How can a binder hold a surface where greasy side chains, charged groups and exposed backbone lie side by side? Covering the first is rewarding, but the others need partners if they are to give up their water. That was the problem posed by a DUF4160 domain-containing protein from Pseudomonadota.

The target sequence: MSPVVFRHRGYRFLFYANEGTPREPPHIHVIKDHIDAKFWLWPDVSLAYNDGFDARIVRKLIPIIEAQRGTIERAWNDFFGEAD

The starting antibody Fv: VH: EVQLQQSGTVLARPGASVKMSCEASGYTFTDDRMHWLKKRPGQGLEWIGTINPAKGKTSYNQRFKGKAKLTAVTSTSTAYMELSSLTNEDSAVYYCTRQPTLTPPGNAFAYWGQGTTLTVSS VL: DIQMTQTTSSLSASLGDRVTISCRASQDILKVLTWYQQKPDGTVKLLIYYASNLYSGVPSRFSGSGSGTDYSLTISNLEQEDVANYFCQQMLVLPFTFGGGTKLEIK

Modelled complex:
Amino acid sequence: MSPVVFRHRGYRFLFYANEGTPREPPHIHVIKDHIDAKFWLWPDVSLAYNDGFDARIVRKLIPIIEAQRGTIERAWNDFFGEAD
Amino acid sequence: EVQLQQSGTVLARPGASVKMSCEASGYTFTDDRMHWLKKRPGQGLEWIGTINPAKGKTSYNQRFKGKAKLTAVTSTSTAYMELSSLTNEDSAVYYCTRQPTLTPPGNAFAYWGQGTTLTVSS
Amino acid sequence: DIQMTQTTSSLSASLGDRVTISCRASQDILKVLTWYQQKPDGTVKLLIYYASNLYSGVPSRFSGSGSGTDYSLTISNLEQEDVANYFCQQMLVLPFTFGGGTKLEIK
């Protein structure tokens, strides 16, 4: 089961449980309407891939992720930190 | 070390089809997306499309829909591109390239194959 | 599609020079811009990702900058091994698109 970290305007921001073994760097997936995008959190928020959002949407998503970086990192550490 | 080994030079006639390969080693093939690029002399690179080997999901540049078909065989860690209905405009060097998605940089083509040259002539 | 433009197709410079190669996008690409080096033997190497991040193993004389639609690659203390074609790429949205390249030569 994939934990949803937060929601914004119909977008779900979540982790996939299987991406902690082996441990990946902190990131977040953004899902809407079967479209998936993945963003790394370090050193800056950066796009890992975008499976179909247009540029306008990605432009809006990046500041949202940046604003929530602390929340995402805390959720990441809580979910993956000791889950071997 | 990561390596992408592409198949050899192809000579083909107009109207034929060709299938070229890109064999990956040094990483878990199903973890990353594989992309294909076209380079003609005097022109910039064109992105053809991508495949996620884990699920076989593909996305294509609209300009190559119907021209290119991307597949992957996970048991041999090999990606394939088939080009159909060849014309002289398909004569180019074709690259496979790996986009790492599990570690930064993420949004970059970090590893490239050596290229496959296709020449279409009558 | 987002068009990427490198208006300088070739550049000639001397050893030890500082050179700057420009890349412009047809719309804001949010720093999702990558720089590559293609050597004369055809080998392609990643130099810079996300506009300014130096890829592992790339000499520190390479640097990247820019935002919005305007981006630059700078090579300081030019060396003979830097003779190559340099091209940019946006990776914000599909289809990914590339600049036409800038060939760097040593005079």

All structures and binding effects here were computed rather than measured, and may be mistaken. Numbering runs sequentially along each chain. Binder residues are marked VH or VL, and the others belong to the target. Each step modified the best design so far, the parent sequence.

We began with T to N at VH position 101, in CDR-H3, which left an equally good predicted binder. Asparagine kept the backbone hydrogen bond to K38 but lost threonine's packing against Y49, so that packing seemed dispensable. The parent sequence stayed.

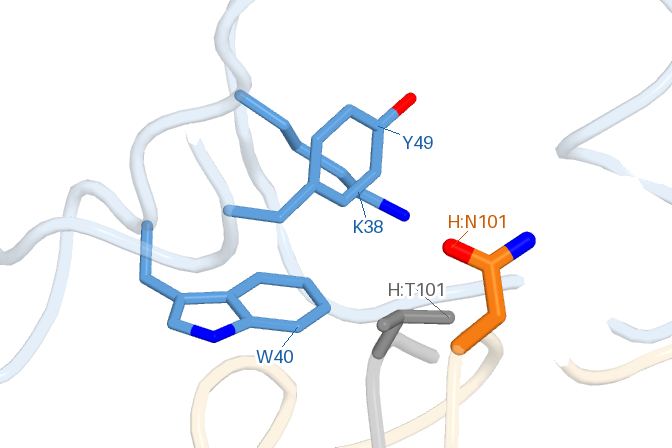
VH T to N at position 101 near K38 and Y49, with the old side chain gray, the new one orange and target residues blue. Here and below, any dashes link polar atoms that lie close in one sampled model; only those that persist from model to model count as bonds in the text.

Next came T to W at VH position 101, N to S at VH 107 and D to Q at VL 28, together predicted to destabilize the complex. The original residues had engaged K38 and Y49, L47, and R59, respectively. The variant could not be placed reliably, leaving the cause unknown, and it was dropped.

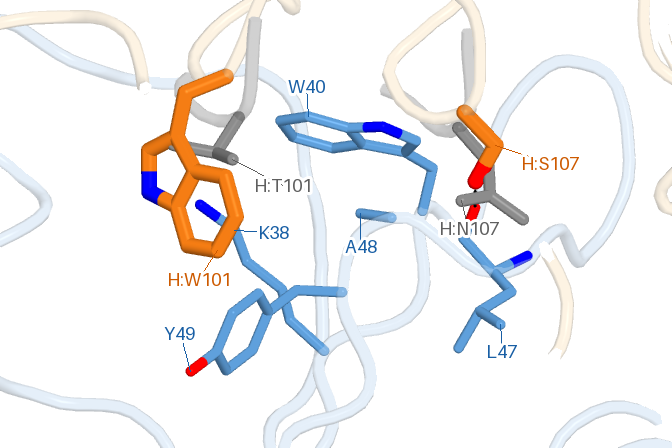
VH T to W at position 101 and N to S at 107, with K38, L47 and Y49.

With L to K at VH position 102, binding was expected to increase. Leucine had merely rested against E24, in a target loop. Lysine kept that packing and added a salt bridge, probably because it offers both a hydrocarbon stem and a positive tip. This became the parent sequence.

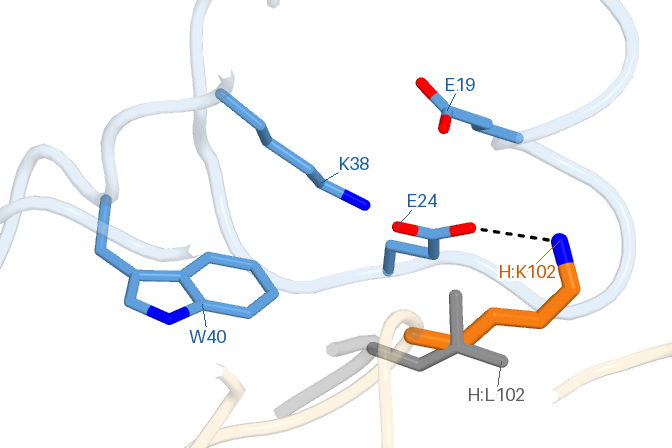
VH L to K at position 102, with E19, E24 and K38.

When V to L went in at VL position 32, in CDR-L1, predicted affinity held. Both residues lay against L47. Nearby, VL D28 traded its salt bridge to R59 for a backbone hydrogen bond, and VL L30 slipped off V58. The extra carbon brought no evident benefit and was not kept.

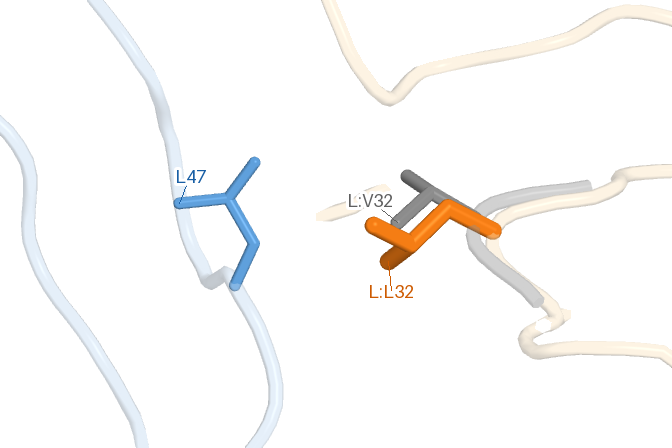
VL V to L at position 32, with L47.

If G to A at VH position 106, Y to T at VL 50 and L to E at VL 92 were combined, the model said, binding would be far worse. The glycine had grazed W40 and A48, the tyrosine had covered S46, and the leucine had met N50, A55 and V58. A charge beside the latter two could be costly, but no trustworthy structure emerged to assign blame. All were discarded.

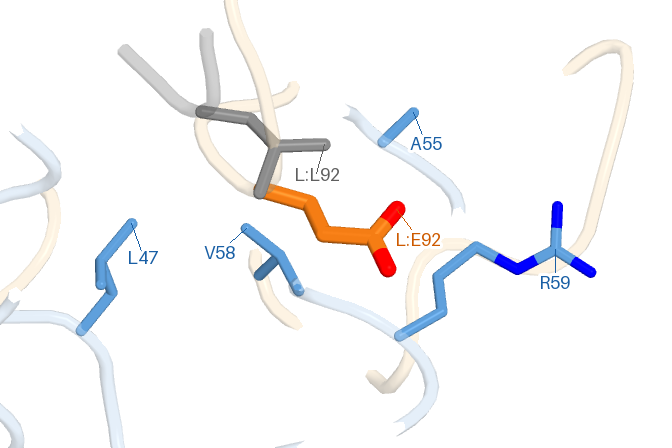
VL L to E at position 92, with A55, V58 and R59.

The mutant with N to Y at VL position 53, in CDR-L2, was expected to bind much as the parent sequence did. Asparagine had no lasting contact, whereas tyrosine reached P43 and hydrogen-bonded to D44. Meanwhile VH N107 lost its bond to the L47 backbone, perhaps cancelling the gain. The parent sequence stood.

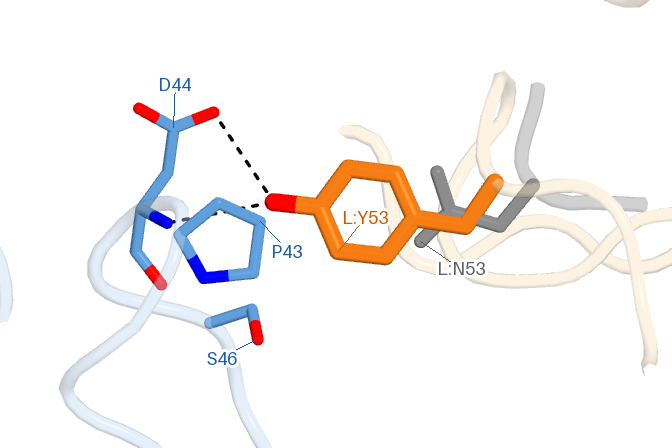
VL N to Y at position 53, with P43 and D44.

R to H at VH position 33, in CDR-H1, left a binder of similar predicted strength. Histidine still leaned on Y49 but gave up the salt bridge to D51. VH K57 took over that pairing, which may have compensated. Arginine was retained.

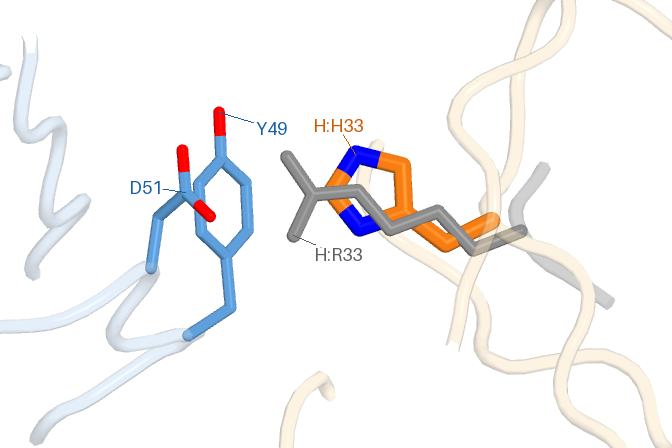
VH R to H at position 33, with Y49 and D51.

The computed outcome of P to I at VH position 104 with L to Y at VL 94 was a more stable complex. Isoleucine covered P25 and W40, as proline had. Where leucine had only brushed D51, tyrosine packed against it and made a hydrogen bond, a natural use of its hydroxyl. VH K57 also paired with D51, and VL Y50 replaced VH N107 in bonding to the L47 backbone. The credit could not be divided, and both substitutions were carried forward.

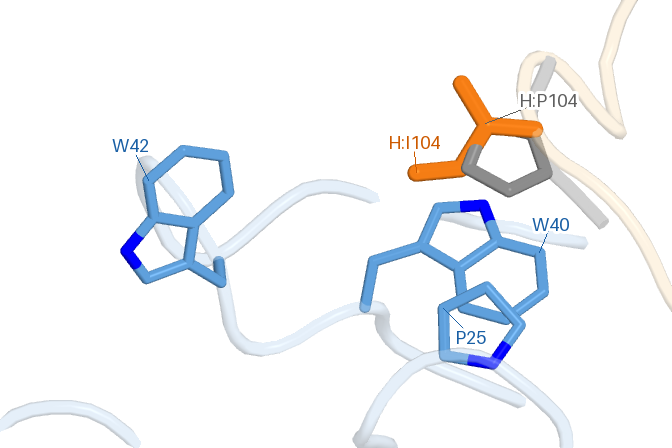
VH P to I at position 104, with P25, W40 and W42.

With V to D at VL position 32, binding was expected to stay level. Aspartate largely let go of L47, but VH N107 packed there, and VH Q99 gained a bond to the A48 backbone while VL Y50 lost its own to L47. Position 32 apparently did not need to be greasy. The parent sequence was unchanged.

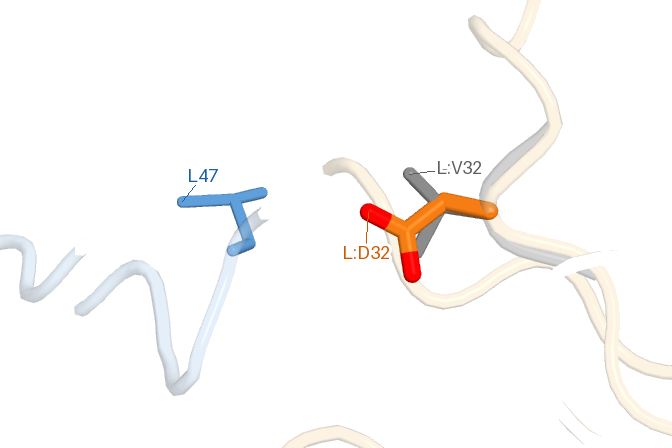
VL V to D at position 32, with L47.

When K to H at VH position 102 and Y to D at VL 94 went in, predicted affinity fell. Histidine, mostly neutral, offered E24 a hydrogen bond in place of a salt bridge. Aspartate lost tyrosine's hold on D51, whose charge would tend to repel it. Either change could have hurt, and neither was kept.

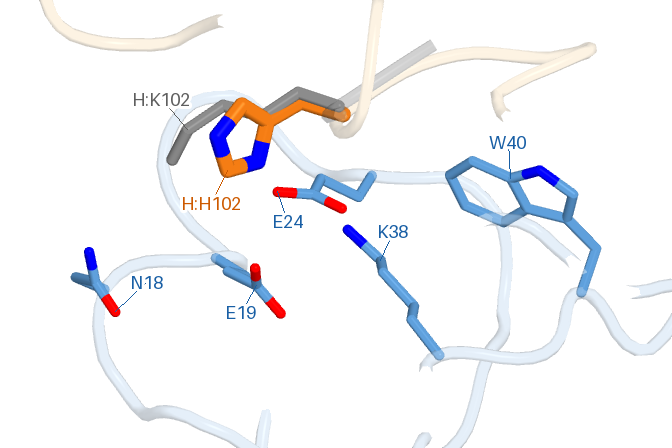
VH K to H at position 102, with E19, E24 and K38.

If L to F at VL position 92 and V to Q at VL 93 were made, the binder was predicted to bind far worse. These CDR-L3 residues faced a target helix. Phenylalanine kept leucine's contacts and reached R59. Glutamine stayed on A55 and bonded to its backbone but left D54, while VL L30 lost V58. Crowding was possible, though these contacts hardly explained so large a drop. The pair was rejected.

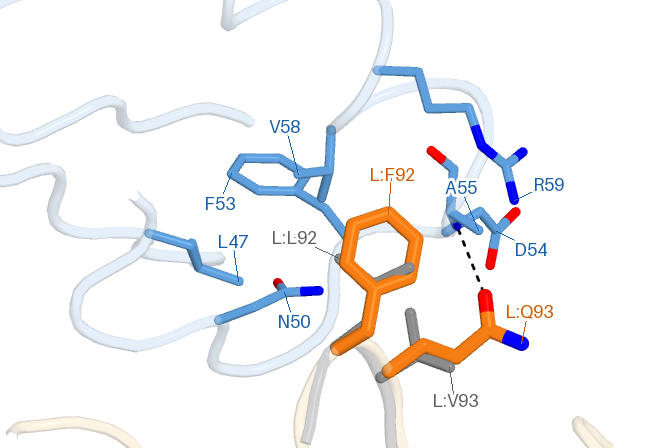
VL L to F at position 92 and V to Q at 93, with D54, A55, V58 and R59.

The mutant combining L to S at VL position 30, V to D at VL 32 and N to Y at VL 53 was expected to bind more tightly. Serine gave up leucine's packing on V58 and R59, and VL D28 settled against R59. Aspartate again withdrew from L47 as VH N107 and VH Q99 engaged that strand, and tyrosine again reached P43 and D44. The latter two substitutions had each been neutral alone, but serine was never tested separately, so the gain belonged to the combination. It became the parent sequence.

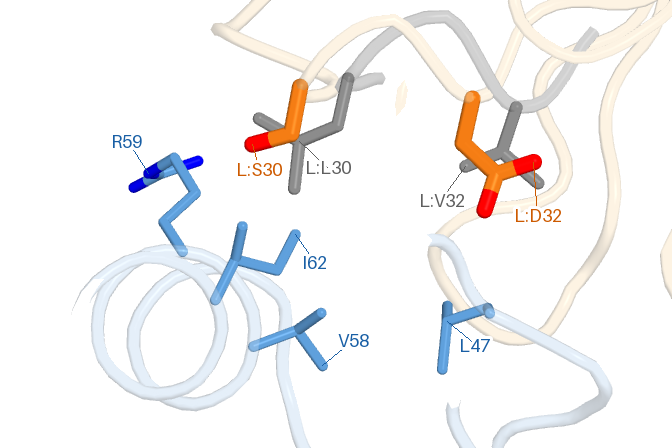
VL L to S at position 30 and V to D at 32, with L47, V58 and R59.

Q to E at VH position 99 with T to L at VH 103 left a much weaker predicted binder. Position 103 only skimmed W40 before and after. Glutamate lost glutamine's hydrogen bond to the A48 backbone. A carboxylate cannot donate as an amide does and is costly to bury, making it a plausible but unproven culprit. Both were dropped.

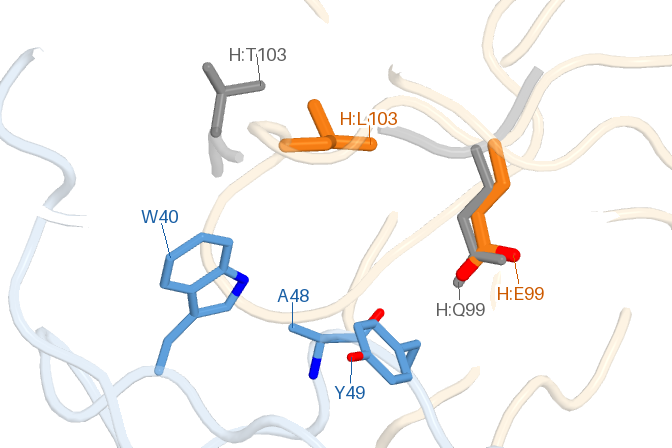
VH Q to E at position 99 and T to L at 103, with W40, A48 and Y49.

The modelled outcome of T to I at VH position 103 with D to E at VL 28 was essentially unchanged stability. Isoleucine remained at the fringe of W40. Glutamate lost aspartate's packing on R59 but kept the backbone hydrogen bond, which needs no particular side chain. The parent sequence stayed.

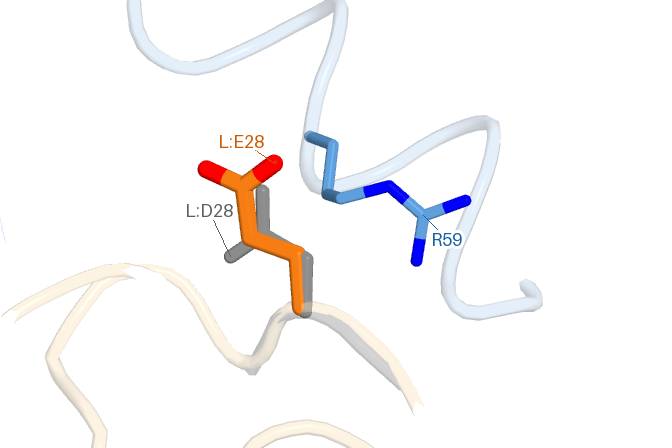
VL D to E at position 28, with R59.

With R to N at VH position 33, binding was expected to decrease. Asparagine held neither Y49 nor D51, although VH K57 again stepped in at D51. Histidine had kept Y49 and been tolerated in an earlier parent sequence, which suggested that covering this ring mattered. Arginine remained.

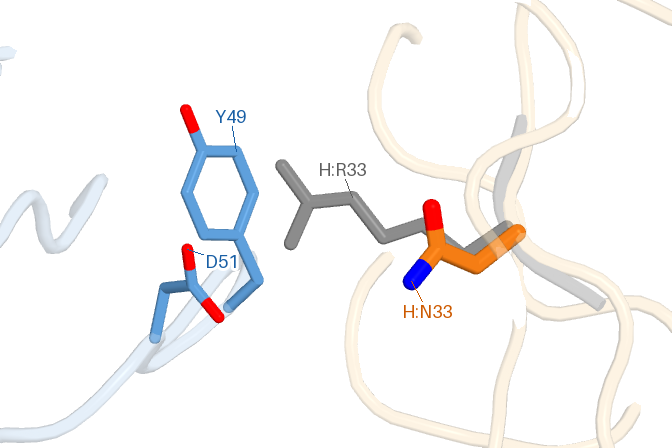
VH R to N at position 33, with Y49 and D51.

The best design therefore carried VH K102 and I104 with VL S30, D32, Y53 and Y94. It was predicted to bind far better than the start, through a confidently modelled interface.

Its sequence: VH: EVQLQQSGTVLARPGASVKMSCEASGYTFTDDRMHWLKKRPGQGLEWIGTINPAKGKTSYNQRFKGKAKLTAVTSTSTAYMELSSLTNEDSAVYYCTRQPTKTIPGNAFAYWGQGTTLTVSS VL: DIQMTQTTSSLSASLGDRVTISCRASQDISKDLTWYQQKPDGTVKLLIYYASYLYSGVPSRFSGSGSGTDYSLTISNLEQEDVANYFCQQMLVYPFTFGGGTKLEIK

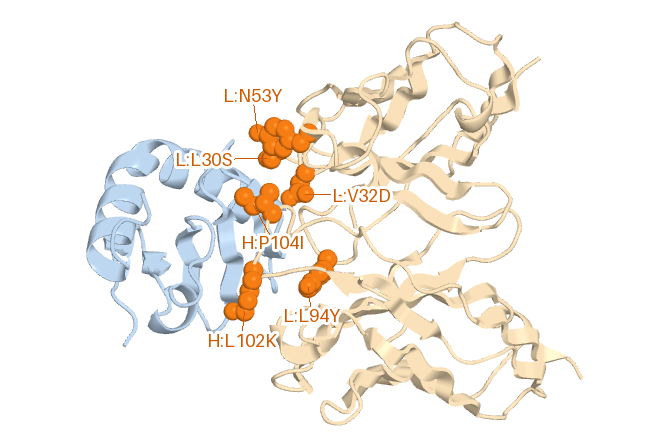
The final complex, with the target pale blue, the binder pale orange and side chains that differ from the start as orange spheres.

So what did this target want? The predictions favored a positive charge at VH 102 for E24, the only gain traced to a single substitution, and a residue at VH 33 large enough to cover Y49. Along the target's strands they favored backbone hydrogen bonding, from the amide of VH Q99 and the main chains of VH T101, VH N107 and VL L92. The best design placed aliphatic residues at VH 104, against P25 and W40, and at VL 92 and 93, against the helix. Tyrosines at VL 50, 53 and 94 combined packing with hydrogen bonds around D44 and D51, while VL Q27 and D28 held R59. VL 32 tolerated quite different side chains.

The predictions argued against shrinking VH 33 to asparagine. Less certainly, since these changes came in groups, they disfavored acids at VH 99, VL 92 and VL 94, and larger residues at VL 92 and 93. Added contacts alone did not ensure better predicted binding.